# Side-chain substitutions in a nanobody designed against ferrous iron transport protein A

A single tryptophan stands out among the aliphatic and charged residues of the site studied here, a patch of strands and loops on ferrous iron transport protein A. The binder is a 119-residue nanobody. All structures and effects on binding are computed, and none has been measured.

Target sequence: MLKEVTTHTTRIRAISQLHRGDEIEARLSVGPAYDDVVIRRGQVQETAPGIGVVWIMDHASGMRKAINTDECSVWRVA

Starting nanobody: QVQLQESGGGLVQAGGSLRLSCAASGISISGNILAWYRQTPGKQRERIAIILPDGRAFYVDSVKGRFTISRDDAKNTMYLQMNSLIPEDTAVYYCNLIDTRGVALQFFWGRGTQVTVSS

Structure prediction before any mutation:
């Protein structure tokens, strides 16, 4: 479930930078001296920029899940 | 429903030790992320330690080497061992559980326990 970060990723600071089909991971900070922990990985299905939410198809579960960008950082996989 | 209950707080002299416990009910801690936060009046809550489901633990610099977070999934309880306490550690300590398995993240909080370190 909790995985190490993927290399060759770009931090997404605004949901408007994301598009349907993008591969992303949601990361939690565990401290400035440590790599983040990946809590979700998936393909973007839709975004709701007005409320700060990205919906993904979660690879681990095969189910639709929500990522709130106020709760974690979002990274696009190259 | 889900409840987290802290215990073990109190008054202690500088240089002393305390062990905080956080007992969970209504949810298994197994597989979930657990953390300790603390808060002083007029300031925002600060996460000071976090422990992953696999047992890896991480700390902010101000407590590293003095505090140890641990989990006992069989007892559905997490702990914070606090050693070499200093007056700056005085705060209300909160336990936190993050459940990542649902559609959205769910955050659960305890009510807090006061720790007071006298000089």
């Amino acid at each position: 479930m909790l995985k190490e970060v993927t290399t060759h990723t770009t931090r997404i600071r605004a949901i408007s930078q994301l598009h349907r089909g993008d591969e992303i991971e949601a990361r939690l900070s565990v401290g400035p001296a440590y790599d983040d922990v990946v809590i979700r990985r998936g393909q973007v299905q839709e975004t709701a920029p007005g409320i700060g939410v990205v919906w993904i198809m979660d690879h681990a579960s095969g189910m639709r899940k929500a990522i709130n960008t106020d709760e974690c950082s979002v990274w696009r996989v190259a | 429903q889900v409840q987290l209950q802290e215990s073990g707080g109190g008054l202690v002299q500088a240089g002393g030790s305390l062990r905080l416990s956080c007992a969970a009910s209504g949810i298994s801690i197994s597989g979930n992320i657990l953390a300790w936060y603390r808060q002083t009046p007029g300031k925002q809550r600060e996460r000071i330690a976090i422990i992953l489901p696999d047992g890896r633990a991480f700390y902010v610099d101000s407590v590293k080497g003095r505090f140890t977070i641990s989990r006992d999934d069989a007892k559905n309880t997490m702990y914070l061992q606090m050693n070499s306490l200093i007056p700056e550690d005085t705060a209300v300590y909160y336990c936190n559980l993050i459940d990542t398995r649902g559609v959205a993240l769910q955050f659960f909080w305890g009510r807090g326990t006061q720790v007071t370190v006298s000089s």

Both chains are numbered sequentially, without an antibody numbering scheme. In the starting model, the nanobody's CDR1 and CDR2 loops rest on target Leu2, Val30, Tyr34 and Val37. CDR3 forms backbone hydrogen bonds to target Arg40, Lys65 and Ala66, and its side chains reach Ile39 and Glu71. Each round is built on and compared with the working design, the best sequence up to that point.

## Round 1: G31W/L105W

G31W/L105W is predicted to be strongly deleterious. In CDR3, Trp105 keeps the leucine's contact with target Ile39 and adds Glu71 and Cys72. In CDR1, Trp31 finds no stable partner where glycine grazed target Met1, and nanobody Ile33 and Pro53 leave target Leu2. The added bulk may shift the binder, although either tryptophan could be responsible.

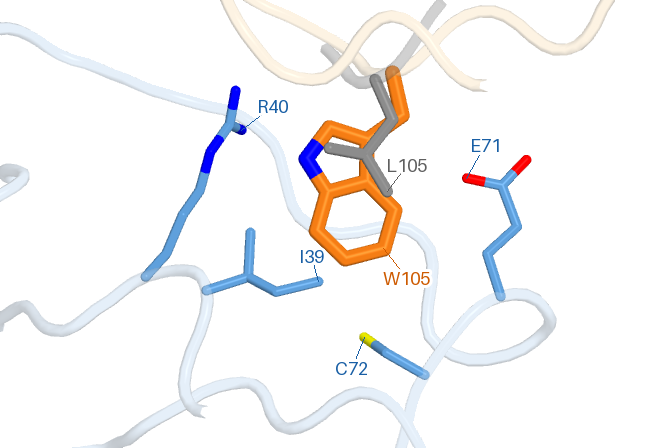
L105W with target Ile39, Arg40, Glu71 and Cys72; in the close-ups, old side chains are gray, new ones orange and target residues blue. Throughout, dashed lines are the polar contacts of just the one model drawn; some don't hold up in repeat predictions, and the text doesn't count them.

## Round 2: I50Y/F58M/T100K

The predicted effect of I50Y/F58M/T100K is deleterious. In CDR2, Tyr50 extends from target Val30 to Leu28 and Val37, while Met58 keeps Val30 and trades Tyr34 for Val37. Lys100 in CDR3 retains the backbone bond to target Arg40 but brings a positive charge near it. Possible repulsion there, or the loss of packing on target Leu2, may outweigh the gains.

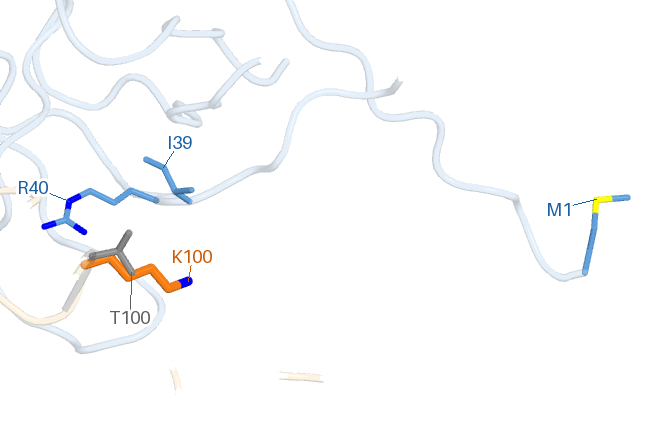
T100K with target Met1, Ile39 and Arg40.

## Round 3: A104F

A104F is predicted to be beneficial. The CDR3 alanine only brushes target Arg40 and Ala66, whereas phenylalanine packs against Trp55 and Ala66. The ring probably buries nonpolar surface that a methyl group cannot cover. As the only substitution it accounts for the gain, and it enters the working design.

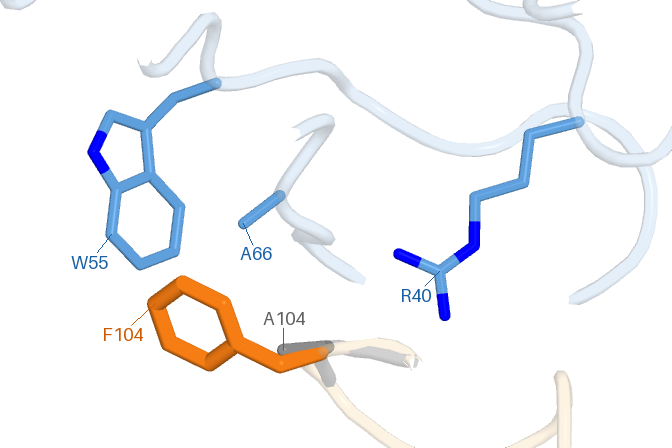
A104F with target Arg40, Trp55 and Ala66.

## Round 4: I33Y/F58A/G102L

Together, I33Y/F58A/G102L are predicted to be beneficial. CDR1 position 33 exchanges target Leu2 for the hydrophobic strand residues Val37 and Ile39. Ala58 gives up the phenylalanine's packing on target Val30 and Tyr34, and Leu102 preserves the backbone bond to Arg40.

Framework Arg47 now packs against target Leu28, and framework Val60 against target Val30 and Gly31, which suggests that removing the ring at 58 lets the nanobody settle closer. The individual contributions are unresolved, and all three substitutions are carried forward.

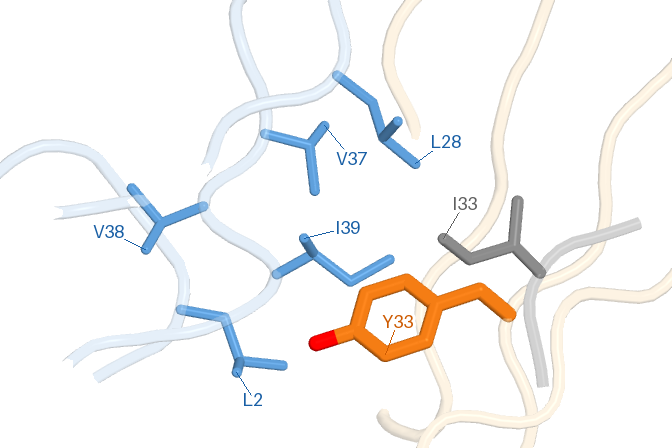
I33Y with target Leu2, Leu28, Val37, Val38 and Ile39.

## Round 5: A58Y/F107K

A58Y/F107K has a strongly deleterious predicted effect. Tyr58 restores aromatic contact with target Val30 and Tyr34, but nanobody Tyr33, Arg47 and Val60 each lose a packing contact, consistent with a ring at 58 acting as a wedge. In CDR3, Phe107 lies against target Glu71, whereas Lys107 makes no lasting contact despite its complementary charge.

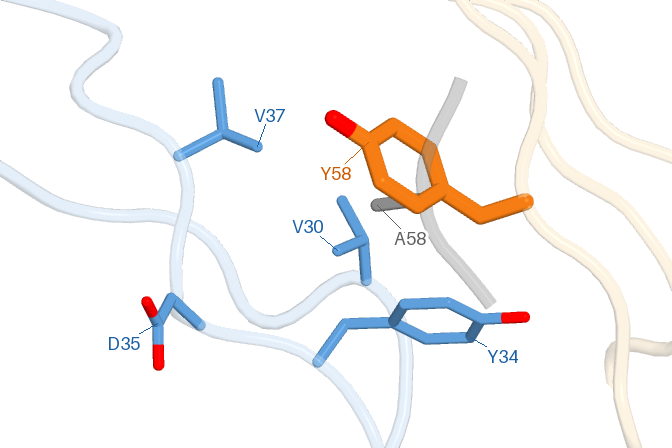
A58Y with target Val30, Tyr34, Asp35 and Val37.

## Round 6: A57T/F107W

For A57T/F107W, the prediction is beneficial. Trp107 keeps the packing on target Glu71, adds a hydrogen bond to it and reaches Leu28. An indole suits this spot because it combines a broad nonpolar face with a hydrogen-bond donor. Nanobody Ala58 and Ile98 also gain packing, on target Val30 and Ile39 respectively.

CDR2 position 57 has no stable target contact before or after, so Trp107 is the likelier source of the gain, though it is not tested alone. Both substitutions join the working design.

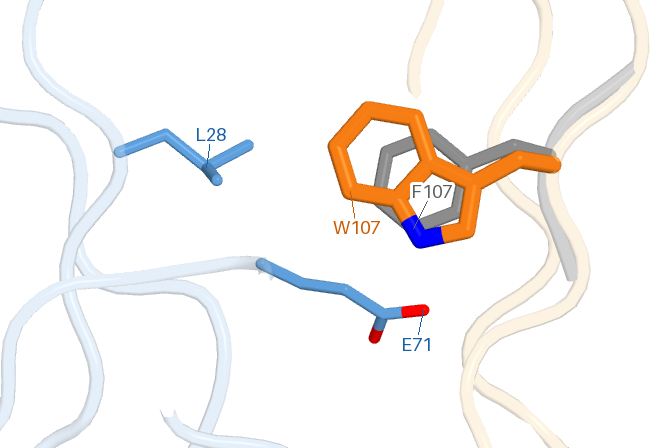
F107W with target Leu28 and Glu71.

## Round 7: Y33S/Y59W/I98N

Y33S/Y59W/I98N is predicted to be strongly deleterious. In the working design, Tyr33 covers target Val37 and Ile39 and hydrogen-bonds to the Val38 backbone. Ile98 in CDR3 also meets target Ile39, while Tyr59 in CDR2 is peripheral. The variant cannot be placed reliably, so its contacts are unknown. Small polar side chains at 33 and 98 plausibly leave the hydrophobic strand uncovered.

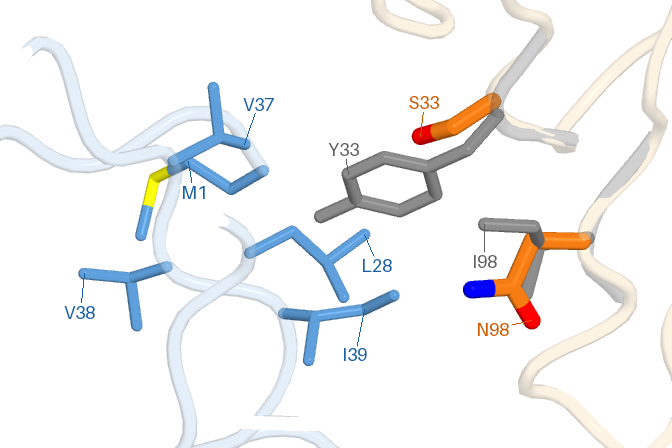
Y33S and I98N, overlaid on the working design's pose, with target Leu28, Val37, Val38 and Ile39.

## Round 8: T100L/L105F

The modelled effect of T100L/L105F is strongly deleterious. Leu100 keeps the threonine's contacts with target Ile39 and Arg40 but lacks its backbone bond to Lys65. Phe105 spreads beyond target Ile39 and Arg40 to Glu71 and Cys72, as tryptophan did. Meanwhile, nanobody Tyr33 loses its hydrogen bond and Ile98 its packing, so the larger side chains may crowd their neighbors.

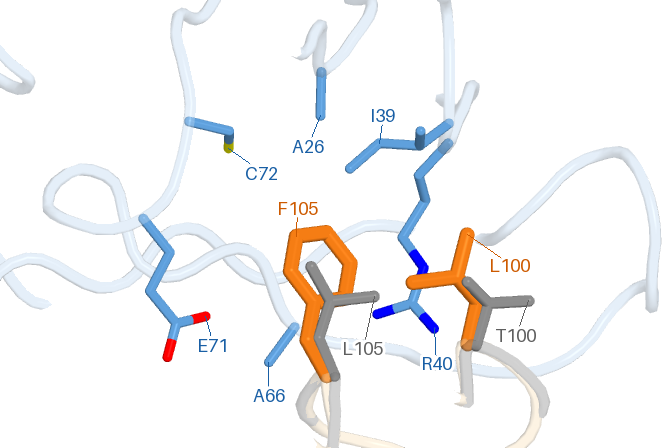
T100L and L105F with target Ile39, Arg40, Ala66, Glu71 and Cys72.

## Round 9: Y33N/I98P/L105I

Combining Y33N/I98P/L105I is predicted to be strongly deleterious. Asn33 only skims target Val37 and Ile39, Pro98 loses Ile39, and the salt bridge from framework Lys64 to target Asp35 disappears. Ile105 reproduces the leucine's contacts with target Ile39 and Arg40, which points to positions 33 and 98 as the likelier causes.

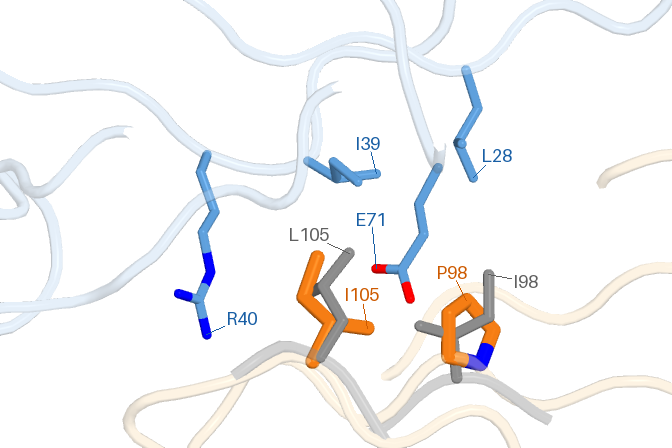
I98P and L105I with target Leu28, Ile39, Arg40 and Glu71.

## Round 10: L102Y/L105I

L102Y/L105I is predicted to be neutral and is not adopted. Tyr102 keeps the backbone bond to target Arg40, and Ile105 again matches leucine, although nanobody Ile98 and Thr100 lose their packing on target Ile39. Isoleucine therefore appears tolerable at 105, supporting the interpretation of round 9.

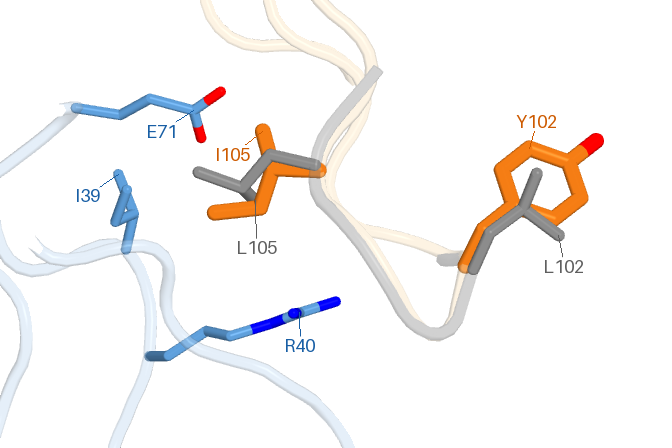
L102Y and L105I with target Ile39, Arg40 and Glu71.

## Round 11: F104G

On its own, F104G is predicted to be strongly deleterious. Packing on target Trp55 and Ala66 gives way to faint contact with Arg40 and Ala66. Nanobody Ile98, Thr100 and Leu105 also lose packing on the target, suggesting that the ring both covers Trp55 and steadies CDR3, a loop that glycine would make more flexible.

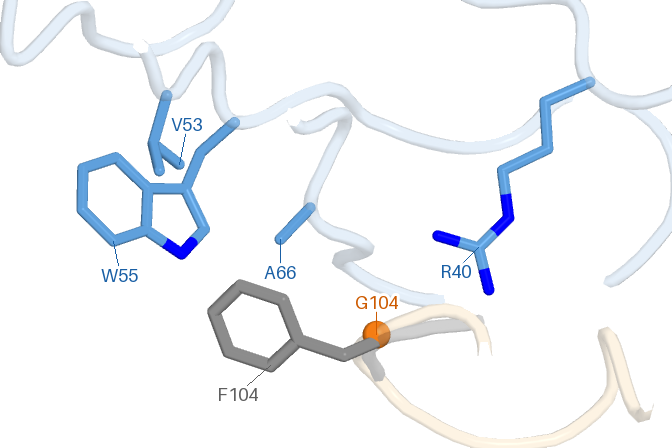
F104G with target Arg40, Val53, Trp55 and Ala66.

## Round 12: Y59K/I98T/V103I

The prediction for Y59K/I98T/V103I is deleterious. Ile103 retains the valine's packing on target Trp55 and its backbone bonds to Arg40 and Ala66. Lys59, like tyrosine, only grazes target Val30 and Asp35. The clearest change is that the smaller, more polar Thr98 scarcely reaches target Ile39, which may contribute to the decline.

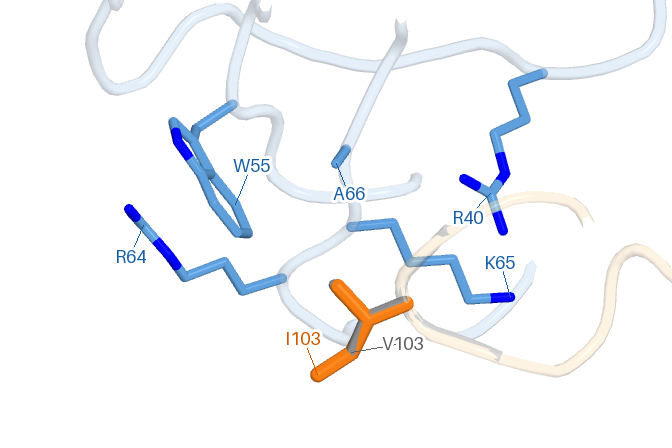
V103I with target Arg40, Trp55, Arg64, Lys65 and Ala66.

## Round 13: Y59I

Y59I is neutral by prediction, and tyrosine stays. Isoleucine keeps a marginal contact with target Val30 but not with Asp35. Nanobody Ile50 gains packing on target Leu28, while the Lys64 salt bridge to target Asp35 is lost. Neither the ring at 59 nor that bridge appears essential.

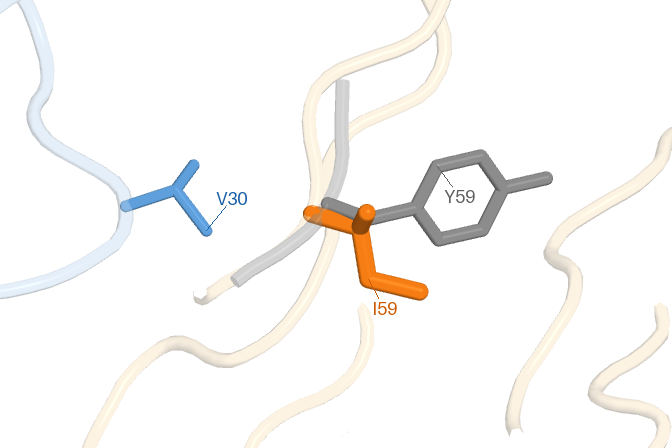
Y59I with target Val30.

## Round 14: R56T/L102S/F104D

R56T/L102S/F104D is expected to be strongly deleterious. It removes CDR2 Arg56, which packs on target Leu2 and pairs with Glu4, and replaces the ring against target Trp55 with a carboxylate. Ser102 could in principle keep the backbone bond to target Arg40, but no dependable binding mode emerges. Given round 11, losing Phe104 may be sufficient explanation.

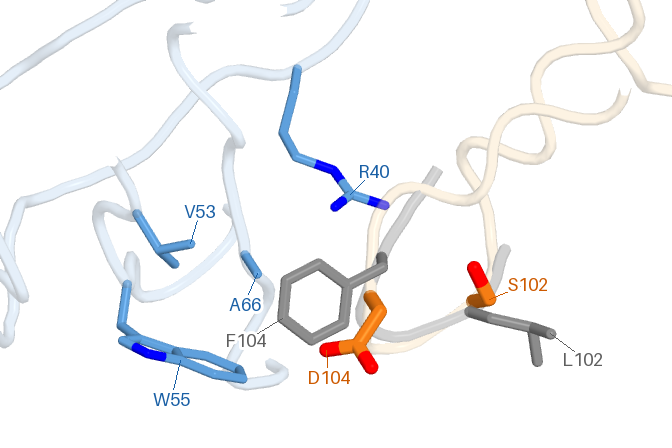
L102S and F104D with target Arg40, Val53, Trp55 and Ala66.

## Round 15: R101Q

The predicted effect of R101Q is neutral, so arginine remains. In CDR3, Gln101 forms a backbone hydrogen bond to target Lys65, which the arginine only brushes in the working design. Neither this bond nor the removal of a positive charge yields a clear advantage.

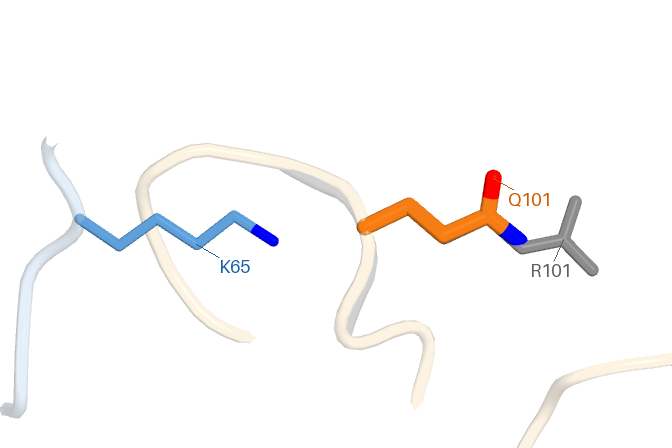
R101Q with target Lys65.

## Round 16: L52I/D54N/A58S

Three conservative CDR2 substitutions, L52I/D54N/A58S, are predicted to be neutral and are set aside. Ile52 packs on target Val37 as leucine does, and Asn54 loses faint contacts with target Met1 and Leu2. Ser58 leaves target Val30, which nanobody Arg47 picks up. The result is consistent with position 58 accepting small side chains.

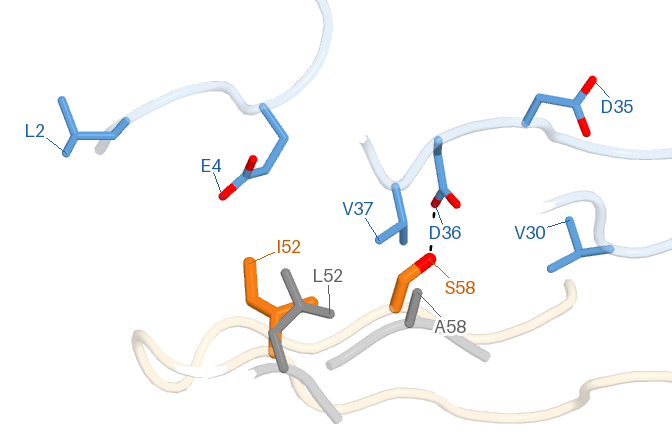
L52I and A58S with target Leu2, Glu4, Val30, Asp35 and Val37.

## Round 17: Y59R/L102I

Y59R/L102I is predicted to be deleterious. Arg59 remains at the margin of target Val30 and Asp35, and Ile102 keeps the backbone bond to target Arg40. New contacts form with target Lys3 and Leu28, and the Asp35 salt bridge breaks, but that bridge is also lost in neutral round 13. The contacts do not explain this outcome.

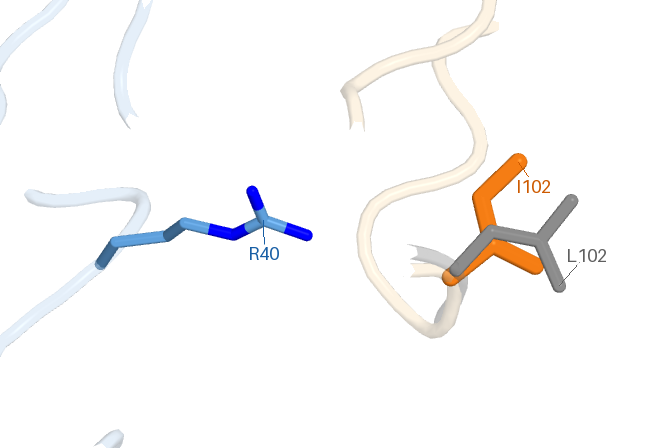
L102I with target Arg40.

## Round 18: R56V/I98L/W107V

For R56V/I98L/W107V, the predicted effect is strongly deleterious. Val56 loses target Leu2 and Glu4, and Leu98 shifts from target Ile39 to Leu28. Val107 still touches target Glu71 but cannot donate the indole's hydrogen bond and no longer reaches Leu28. Nanobody Tyr33 also loses its hydrogen bond. New contacts with target Tyr34 and Asn68 apparently fail to offset these losses.

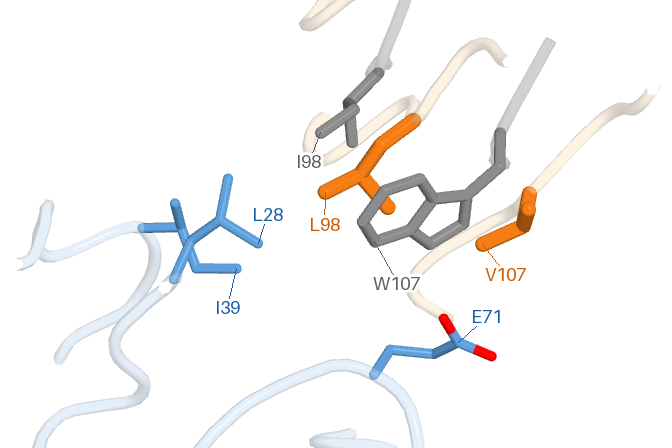
I98L and W107V with target Leu28, Ile39 and Glu71.

## Round 19: D54F

D54F is predicted to be neutral and is not retained. The aspartate lies at the fringe of target Met1 and Leu2, and phenylalanine makes no persistent contact. An aromatic ring seems to add little without a surface to cover.

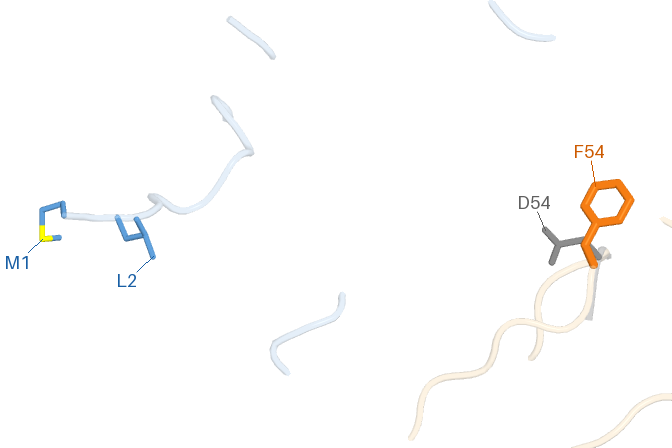
D54F with target Met1 and Leu2.

## The final design

The best design is the one from round 6, carrying I33Y/A57T/F58A/G102L/A104F/F107W. Its predicted binding is far better than that of the starting nanobody, and its interface is modelled with confidence.

Final nanobody: QVQLQESGGGLVQAGGSLRLSCAASGISISGNYLAWYRQTPGKQRERIAIILPDGRTAYVDSVKGRFTISRDDAKNTMYLQMNSLIPEDTAVYYCNLIDTRLVFLQWFWGRGTQVTVSS

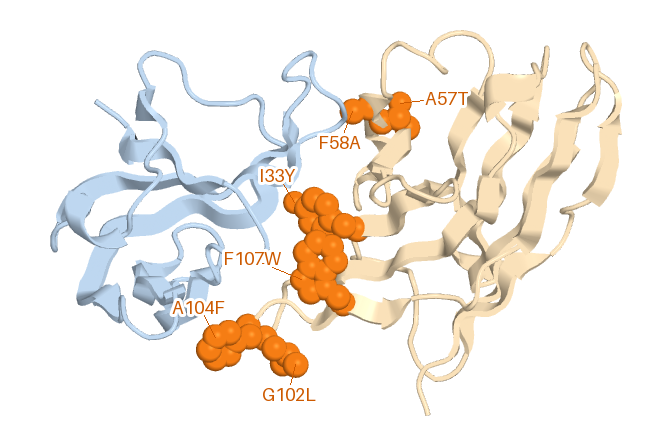
The whole final complex, with the target pale blue, the nanobody pale orange and side chains that differ from the start as orange spheres.

## What the target wants from a binder

The predictions favor aromatic side chains at three nanobody positions. Phe104, against target Trp55 and Ala66, has the firmest support because single substitutions isolate it. Tyr33 covers target Val37 and Ile39 and bonds to the Val38 backbone, while Trp107 spans target Leu28 and Glu71.

Around target Ile39, the models favor moderately sized binder residues: isoleucine at 98, threonine at 100 and leucine or isoleucine at 105. The CDR3 backbone supplies hydrogen bonds to target Arg40, Lys65 and Ala66. A small residue at nanobody position 58 appears to let the framework reach target Leu28, Val30 and Gly31, and nanobody Arg56 is worth keeping opposite target Glu4.

The predictions disfavor shrinking the three aromatics, replacing Ile98, and placing rings at 58 or 105 or a positive charge at 59, although most of this evidence comes from combined substitutions. The single changes tried at peripheral positions 54, 59 and 101 offer no predicted gain.